# Changes to a nanobody against a bacterial MmcQ/YjbR family protein

The nanobody (VHH) covered a largely acidic patch on its target, a bacterial MmcQ/YjbR family DNA-binding protein. The patch took in one face of a helix near the N-terminus, the loop following it and the edge of a helix from later in the chain. All structures and binding changes described here were computed from modelled interfaces, and none was measured.

Target sequence: MTADDFRDLLLDFEGVVEGAHMGHPDFRLQGRIFASLMADGLRANVKLAPEEQAAFVDEAPVTFTPAAGAWGRQGWTAIQLPAAKDSAVRGACVLAWQAALAAPPRKPPRRRTSSARR

Starting nanobody: QVQLQESGGGLVQAGGSLRLTCALSERVSDTYRLGWFRQPPGKEREFVASLNLKFGITHYTDSVKGRFTISRDNAENTLYLQMNSLKTEDTAVYYCAANPNPRGKGIEDFVYWGQGTQVTVSS

Predicted structure:
């Protein structure tokens, strides 16, 4: 998967907006960052529930690795995009998005009436 | 250019179910977004559901979440809308639509349209 494909995938989820942190993209739901791209365009990060992180790391340890220290224990997971199967990245992103939905928002964004209202 | 044709509309009692079918005249690239829209009597056409073909991600308007399911056949020329627990407010002409640009999710972004199929939900 390319960095552009990863970006397009994340932005397809409901409520996801792109931000930037230290010069590289991040992806936010209700003000919370749950995914990002590294500046090299080859690595991505997603926040998974720890049991889901373990499953991805066990299945594909070259592709999915926990972040260092406390970040990894919280579920932050690095993805090597060139080595990754698109289905595996999509699966990880669905789960990361679902986990972000379940978390209470840190600072709610300004809400519109339903995004489907037209 | 792709042509779309809806079928499966009709009259149904509230609480009932219908399955709409959209036949596409040809296989489309996985960069397409497919969707269902509806026009209630006297109202503007509104979004119902969409499917990103590349990623398989679905979106639904709030009023149909948990009741309607968008899907496609593995043959990739047929789009479905399964409508369960139908309500009188679901009465509308239903349109299938296609957008060759998957980033465009709104009605103004969809390029190819079917002719529509009437769904009438009686109390």
């Amino acid at each position: 998967m390319t960095a552009d494909d990863f970006r397009d995938l994340l932005l397809d989820f409901e409520g996801v907006v792109e931000g930037a942190h230290m010069g590289h993209p991040d992806f936010r739901l209700q003000g919370r960052i749950f995914a990002s791209l590294m500046a090299d365009g080859l690595r991505a990060n997603v926040k998974l529930a720890p049991e889901e992180q373990a499953a991805f790391v066990d299945e594909a340890p070259v592709t999915f690795t926990p972040a260092a220290g406390a970040w990894g224990r919280q579920g932050w997971t690095a993805i090597q995009l060139p080595a990754a199967k698109d289905s595996a990245v999509r699966g990880a992103c669905v789960l990361a998005w679902q986990a972000a939905l379940a978390a209470p928002p840190r600072k709610p964004p300004r809400r519109r009436t339903s995004s489907a209202r037209r | 250019q792709v042509q779309l044709q809806e079928s499966g509309g009709g009259l149904v009692q509230a609480g009932g179910s219908l399955r709409l079918t959209c036949a596409l005249s040809e296989r489309v690239s996985d960069t397409y977004r497919l969707g269902w829209f509806r026009q209630p009597p006297g109202k503007e056409r509104e979004f119902v559901a969409s499917l990103n073909l590349k990623f398989g991600i679905t979106h639904y308007t709030d009023s149909v979440k948990g009741r309607f399911t968008i899907s496609r056949d593995n043959a990739e020329n047929t789009l479905y809308l399964q409508m369960n627990s139908l309500k009188t407010e679901d009465t509308a002409v239903y349109y299938c639509a296609a957008n060759p640009n998957p980033r465009g999710k709104g009605i103004e972004d969809f390029v190819y349209w079917g002719q529509g199929t009437q769904v009438t939900v009686s109390s």

Residues are numbered sequentially along each chain, without an antibody numbering scheme. Every change was made in the nanobody, and each variant was built on and compared with the best design so far, called the reference.

At the start, the binder's R33, N52, I57, H59 and K105 gathered around the target's D12. The binder's K54, R103 and K65 paired with the target's D5, D8 and E14 respectively, while its F55 lay against the neighbouring helical surface.

## G56N

The predicted affinity of the G56N variant came out behind that of the reference. G56, in CDR2, had no steady contact with the target, and with asparagine there the binder could not be placed reliably. Lost contacts therefore did not explain the result. Glycine allows backbone angles that other residues find harder to adopt, and it may have helped shape the loop between the binder's F55 and I57.

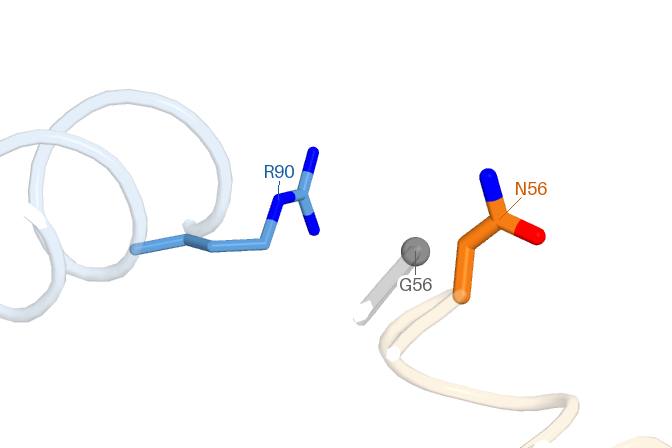
G56N near the target's R90, with the old side chain in gray, the new one in orange and target residues in blue. Dashes in these pictures mark polar contacts in a single prediction; some don't hold up in repeat predictions, and the text doesn't count them.

## K54N

For predicted binding to the target, K54N was very harmful. K54, in CDR2, had formed a salt bridge with the target's D5, and the variant had no dependable bound structure. Asparagine is shorter than lysine and uncharged, so it was probably a poor partner for this acidic part of the helix.

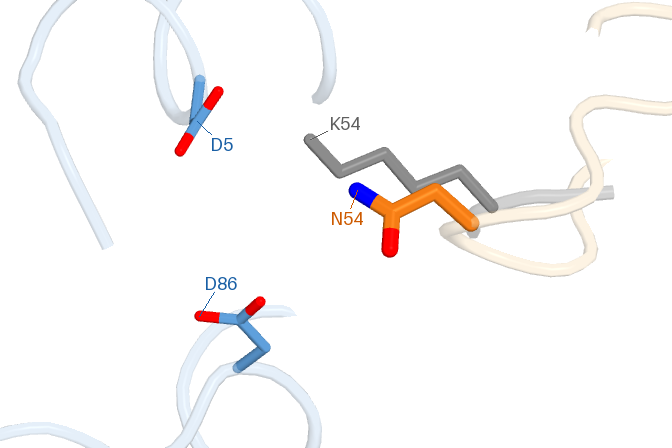
K54N with the target's D5 and D86.

## R33P

R33P appeared severely detrimental to modelled binding. R33, in CDR1, had made a salt bridge with the target's D12, in the middle of the interface. With proline, no convincing complex emerged. Proline removes both the charge and the backbone NH, so either lost pairing or a strained backbone could have been responsible.

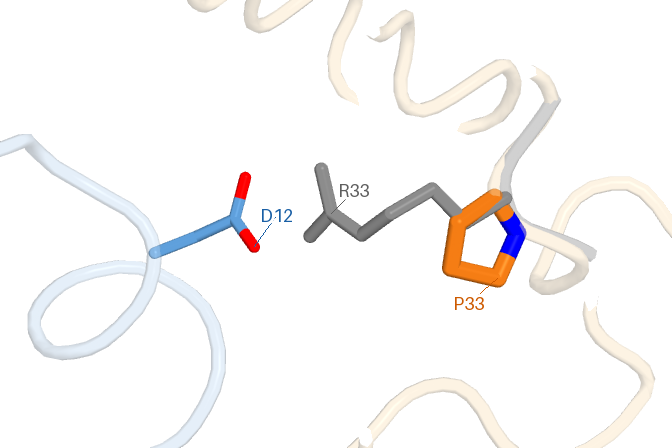
R33P beside the target's D12, with the variant laid onto the earlier design's pose.

## N52F + R103F

Applied to this binder, N52F + R103F was predicted to be strongly detrimental to binding. N52, in CDR2, had rested against the target's D12 and hydrogen-bonded to it. R103, in CDR3, had paired with the target's D8, although it also lay near the like-charged R7. The variant's position on the target was uncertain. Phenylalanine cannot replace a hydrogen-bond donor or a positive charge next to a carboxylate, but the cost could not be divided between the changes.

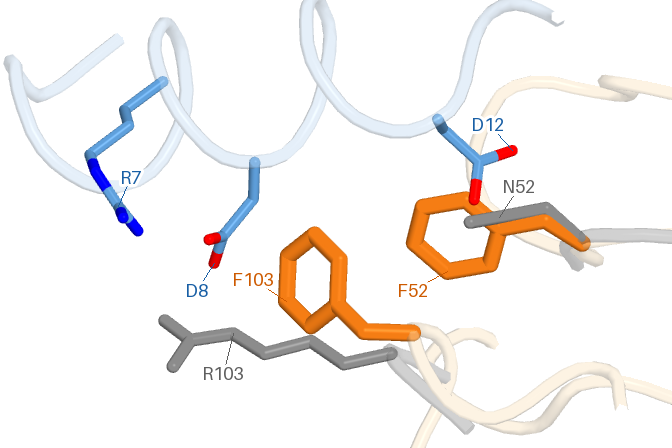
N52F + R103F with the target's R7, D8 and D12, the variant laid onto the earlier design's pose.

## R33N

R33N appeared to impair predicted binding greatly. The salt bridge from the binder's R33 to the target's D12 gave way to a model with no settled binding mode. Asparagine is polar and much easier on the backbone than proline, yet it also fared badly. This suggested that arginine's charge and reach were what mattered.

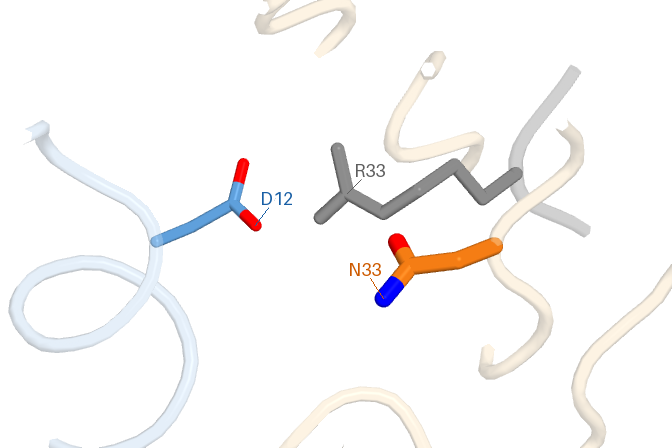
R33N and the target's D12.

## H59P

The computed affinity of the H59P variant fell far behind that of the reference. H59, in CDR2, had hydrogen-bonded to the backbone of the target's D12 and lain against F13 and E14 in the loop after the helix. The variant could not be positioned with confidence. Proline has neither the donor nor the flat ring that histidine offered this loop, and it may also have disturbed the binder's own strand.

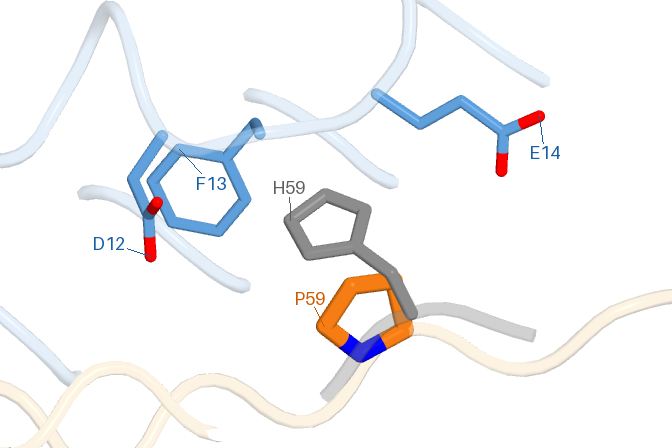
H59P with the target's D12, F13 and E14.

## N52L + P102G

For modelled binding, N52L + P102G was very harmful. The binder's N52 had hydrogen-bonded to the target's D12, whereas P102, in CDR3, had only grazed that residue. No reliable complex was obtained. Leucine is near asparagine in size but cannot hydrogen-bond through its side chain, and glycine may have loosened CDR3. Either could have accounted for the loss.

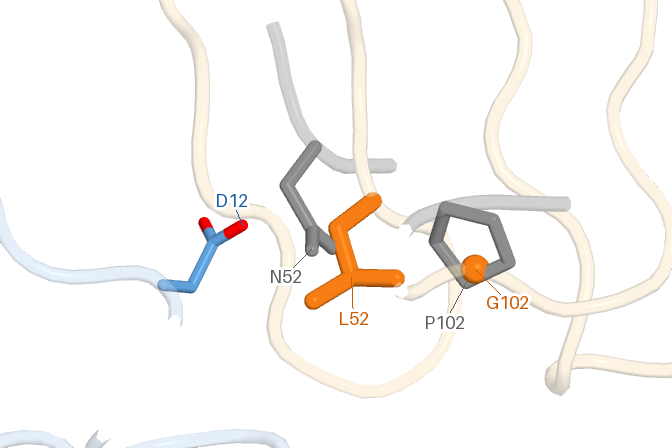
N52L + P102G near the target's D12.

## P102D

P102D appeared highly detrimental to predicted binding. The binder's P102 had made only a glancing contact with the target's D12, and the aspartate variant had no well-defined place on the target. So small a contact was unlikely to explain so large a drop. More plausibly, a negative charge at this spot was repelled by the target's D8 and D12.

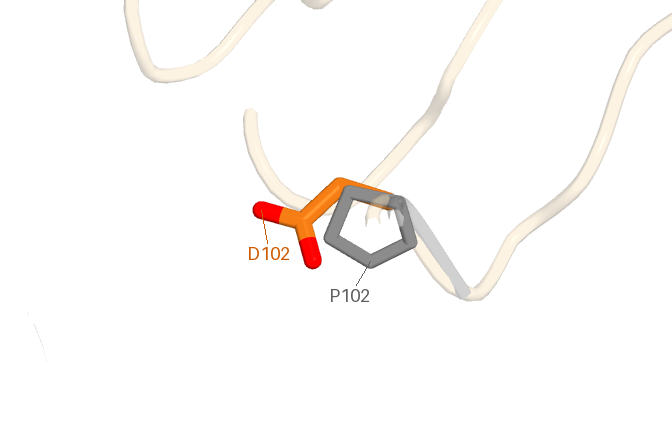
P102D, with the variant laid onto the earlier design's pose and no target residue close enough to be drawn.

## K54N + F55L

In this binder, K54N + F55L was predicted to be very damaging to binding. The binder's K54 had paired with the target's D5, and F55, also in CDR2, had nestled against the target's D8, L9 and R90. The model offered no trustworthy arrangement of the variant and target. Because K54N alone had already caused a large predicted loss, this variant said little about leucine at position 55.

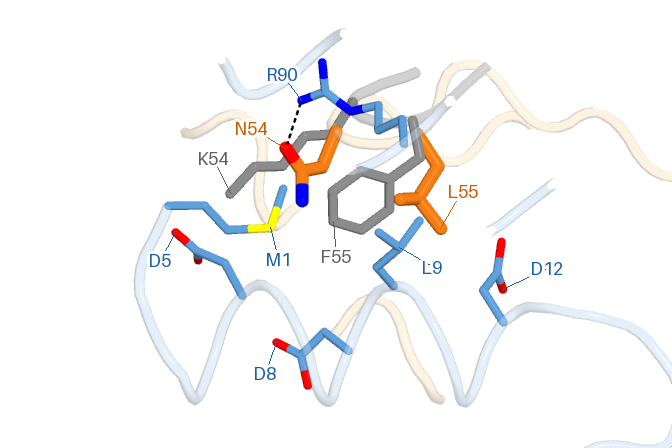
K54N + F55L with the target's M1, D5, D8, L9, D12 and R90.

## F55M

F55M appeared to impair computed binding severely. Where the binder's F55 had covered the target's D8, L9 and R90, methionine left the binding mode unresolved. Both side chains are hydrophobic, so that property alone did not seem sufficient. A broad, rigid ring probably fitted this surface better than a narrow, flexible chain.

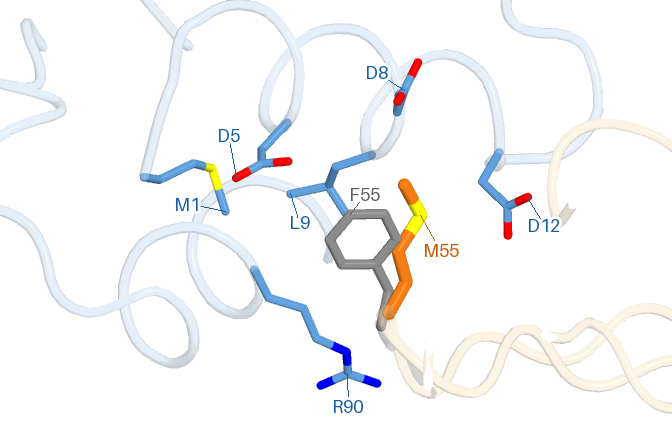
F55M with the target's M1, D5, D8, L9, D12 and R90, the variant laid onto the earlier design's pose.

## N101D + P102R

The predicted affinity of the N101D + P102R variant came out ahead, and it became the reference. Position 101, in CDR3, had no steady target contact as either residue. P102 had brushed the target's D12, and R102 lightly touched both D8 and D12. Elsewhere, the salt bridges from the binder's K54, R103 and K105 to the target's D5, D8 and D12, respectively, were lost.

These contacts did not explain the gain. Arginine may have suited the acidic surroundings, or the pair may have reshaped CDR3, but neither change was tested alone.

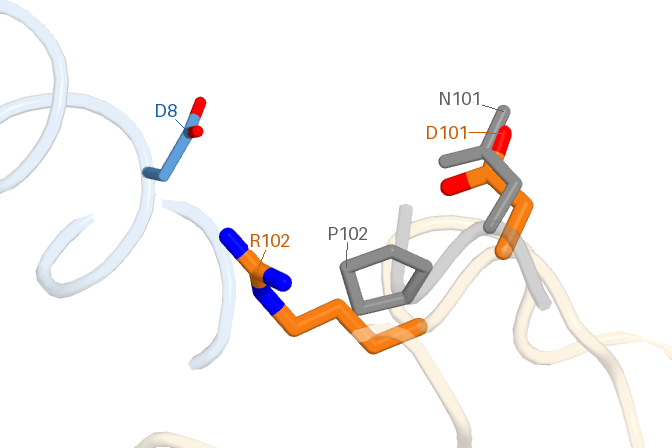
N101D + P102R beside the target's D8.

## R33M

For predicted binding to the new reference's target, R33M was very harmful. The binder's R33 had still been paired with the target's D12, and with methionine no credible complex was found. Methionine keeps much of arginine's length but has no charge. Together with the proline and asparagine variants, this pointed to the charged end of R33 as the important feature.

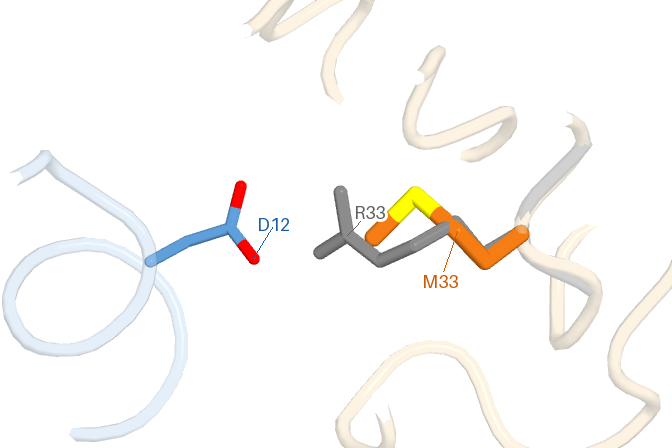
R33M beside the target's D12, with the variant laid onto the earlier design's pose.

## K54R

K54R appeared beneficial to modelled binding and was carried into the reference. By this stage the binder's K54 made only slight contact with the target's D5. R54 lay against D5 and formed salt bridges with both D5 and D86. Arginine's longer reach and broad guanidinium group probably let it span carboxylates on separate helices while keeping the positive charge.

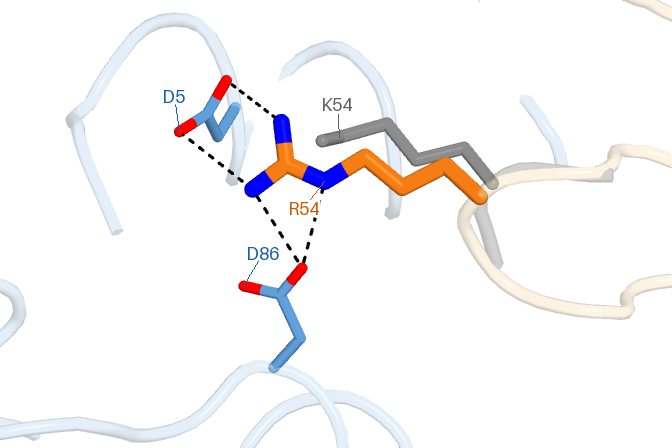
K54R with the target's D5 and D86.

## N52R + I57L

Applied to the reference, N52R + I57L was predicted to be strongly detrimental to binding. The binder's N52 had hydrogen-bonded to the target's D12, but R52 instead lay against D8 and bonded to its backbone. L57, in CDR2, touched the target's D12 and F13 just as I57 had. The binder's F55 moved off the target's D8 and gained contact with M1, D86 and R90, while its H59 lost contact with the target's E14.

The shifts suggested that arginine was too large for the place beside D12 and displaced CDR2, although a contribution from I57L could not be excluded. An added positive charge was thus no guarantee of a predicted gain, even on this acidic patch.

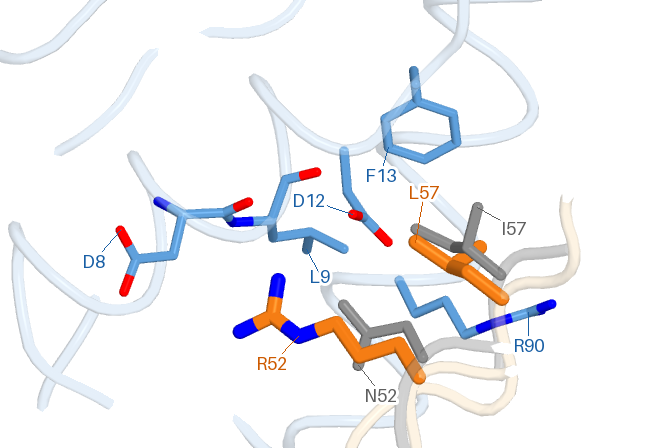
N52R + I57L with the target's D8, L9, D12, F13 and R90.

## R102Y

R102Y appeared to improve predicted binding, and the variant became the reference. In the model of the previous reference, R102 had come to form a salt bridge with the target's D8. Y102 hydrogen-bonded to D8 and rested against it, and the binder's R103 regained its own salt bridge with D8. Tyrosine may have provided a closer fit while leaving the charge pairing to its neighbour. Position 102 evidently did not need a positive charge.

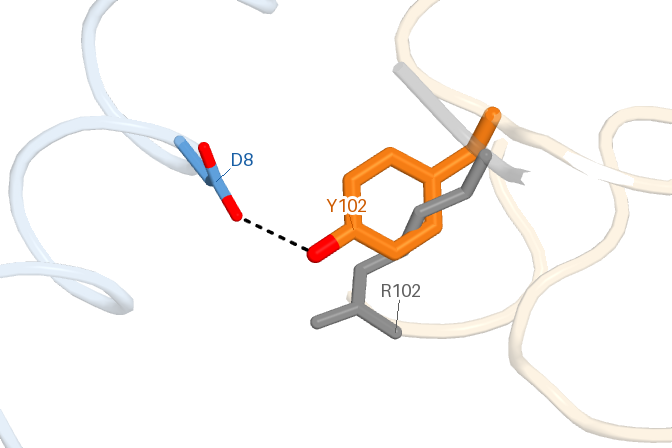
R102Y and the target's D8.

## T31R

The computed affinity of the T31R variant came out ahead of the reference, which it replaced. T31, in CDR1, had made no steady contact with the target. R31 formed salt bridges with the target's D5 and D8, which lie about a turn apart on the same helix face. The long side chain probably helped by reaching these acids from a previously unused position.

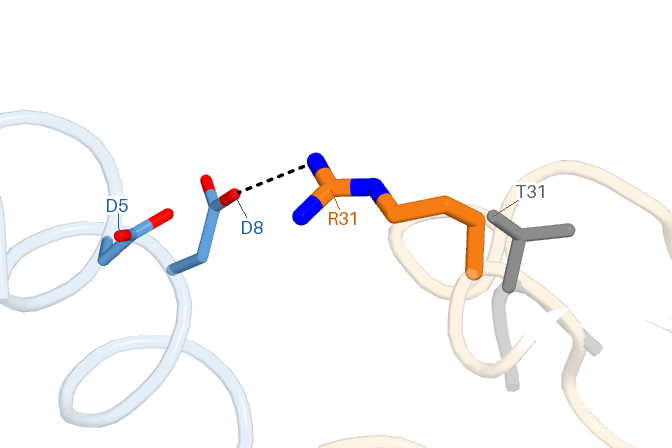
T31R with the target's D5 and D8.

## R33Y + R54K

For modelled binding, R33Y + R54K was very harmful. The binder's R33 had paired with the target's D12, and its R54 with D5 and D86. The variant could not be placed reliably. R54K undid an earlier gain, but lysine had been compatible with a defined complex before, whereas every earlier replacement of R33 had fared very badly. R33Y was therefore the likelier main cause, though it was not isolated.

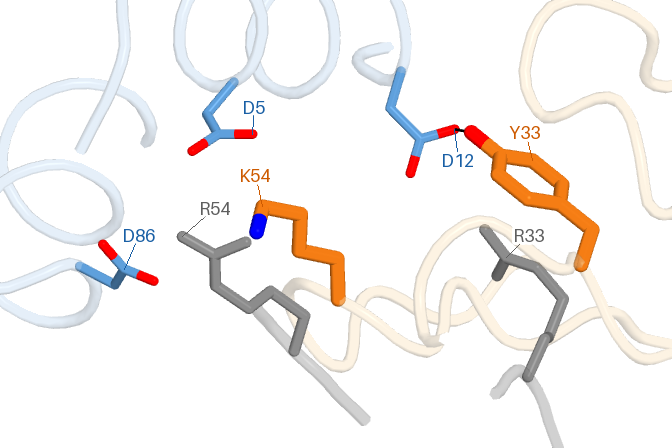
R33Y + R54K with the target's D5, D12 and D86.

## R54N

R54N appeared detrimental to predicted binding, and the reference stayed as it was. The salt bridges from the binder's R54 to the target's D5 and D86 disappeared, and N54 merely grazed the target's R90. This again suggested a preference for a long, positive side chain. The drop was smaller than for K54N in the starting design, perhaps because the binder's R31 now offered D5 another partner.

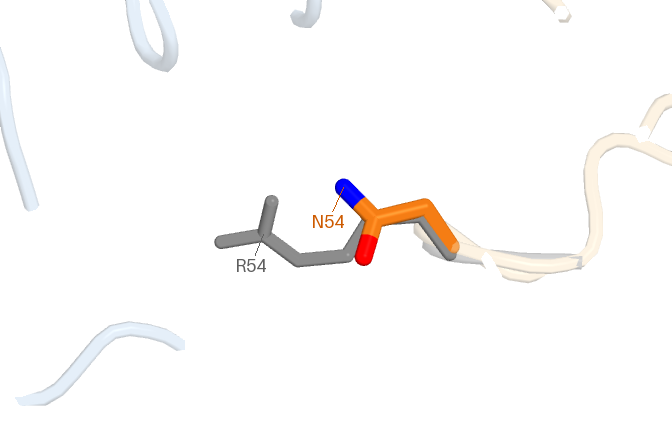
R54N, with the old binder laid onto the new pose and no target residue close enough to be drawn.

## T31R + K54R + N101D + P102Y

The best design overall carried T31R + K54R + N101D + P102Y, with position 102 having passed through arginine. It was predicted to bind far better than the starting nanobody, and its interface was modelled with confidence.

Final nanobody: QVQLQESGGGLVQAGGSLRLTCALSERVSDRYRLGWFRQPPGKEREFVASLNLRFGITHYTDSVKGRFTISRDNAENTLYLQMNSLKTEDTAVYYCAANPDYRGKGIEDFVYWGQGTQVTVSS

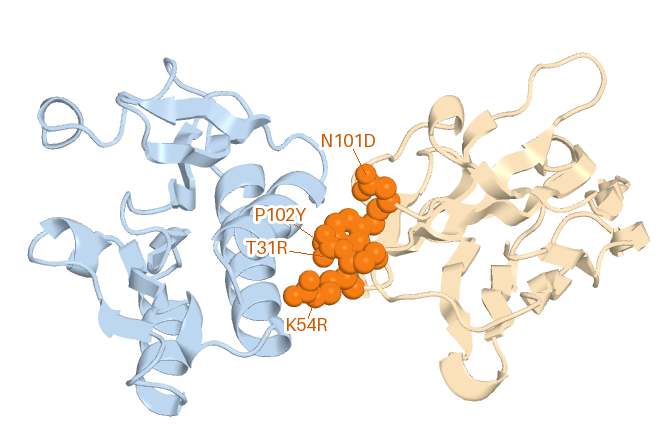
The whole final complex, with the target in pale blue, the binder in pale orange and side chains that differ from the start as orange spheres.

## What the target wanted from a binder

The predictions favored long, positive side chains placed within reach of the target's acids. The binder's R33 at the target's D12 had the firmest support, since no replacement was tolerated. Arginine was also preferred at binder position 54, spanning the target's D5 and D86, and at position 31, spanning D5 and D8. The binder's Y102 and R103 shared the target's D8, one through packing and a hydrogen bond, the other through a salt bridge.

Between these charges, the predictions favored keeping the shape of CDR2: an aromatic F55 against the target's D8 and L9, glycine at 56, and H59 along the target's D12, F13 and E14. A small, polar N52 beside D12 also seemed preferable, although it was only changed in combination. The binder's I57 covered the target's D12 and F13, its K65 paired with E14, and its K105 bonded to the backbone of L11 and D12, but none of these was tested alone.

The predictions argued against uncharged residues at binder positions 33 and 54, an acid at 102, proline at 59, a flexible substitute for F55 and, less certainly, bulky or hydrophobic residues at 52.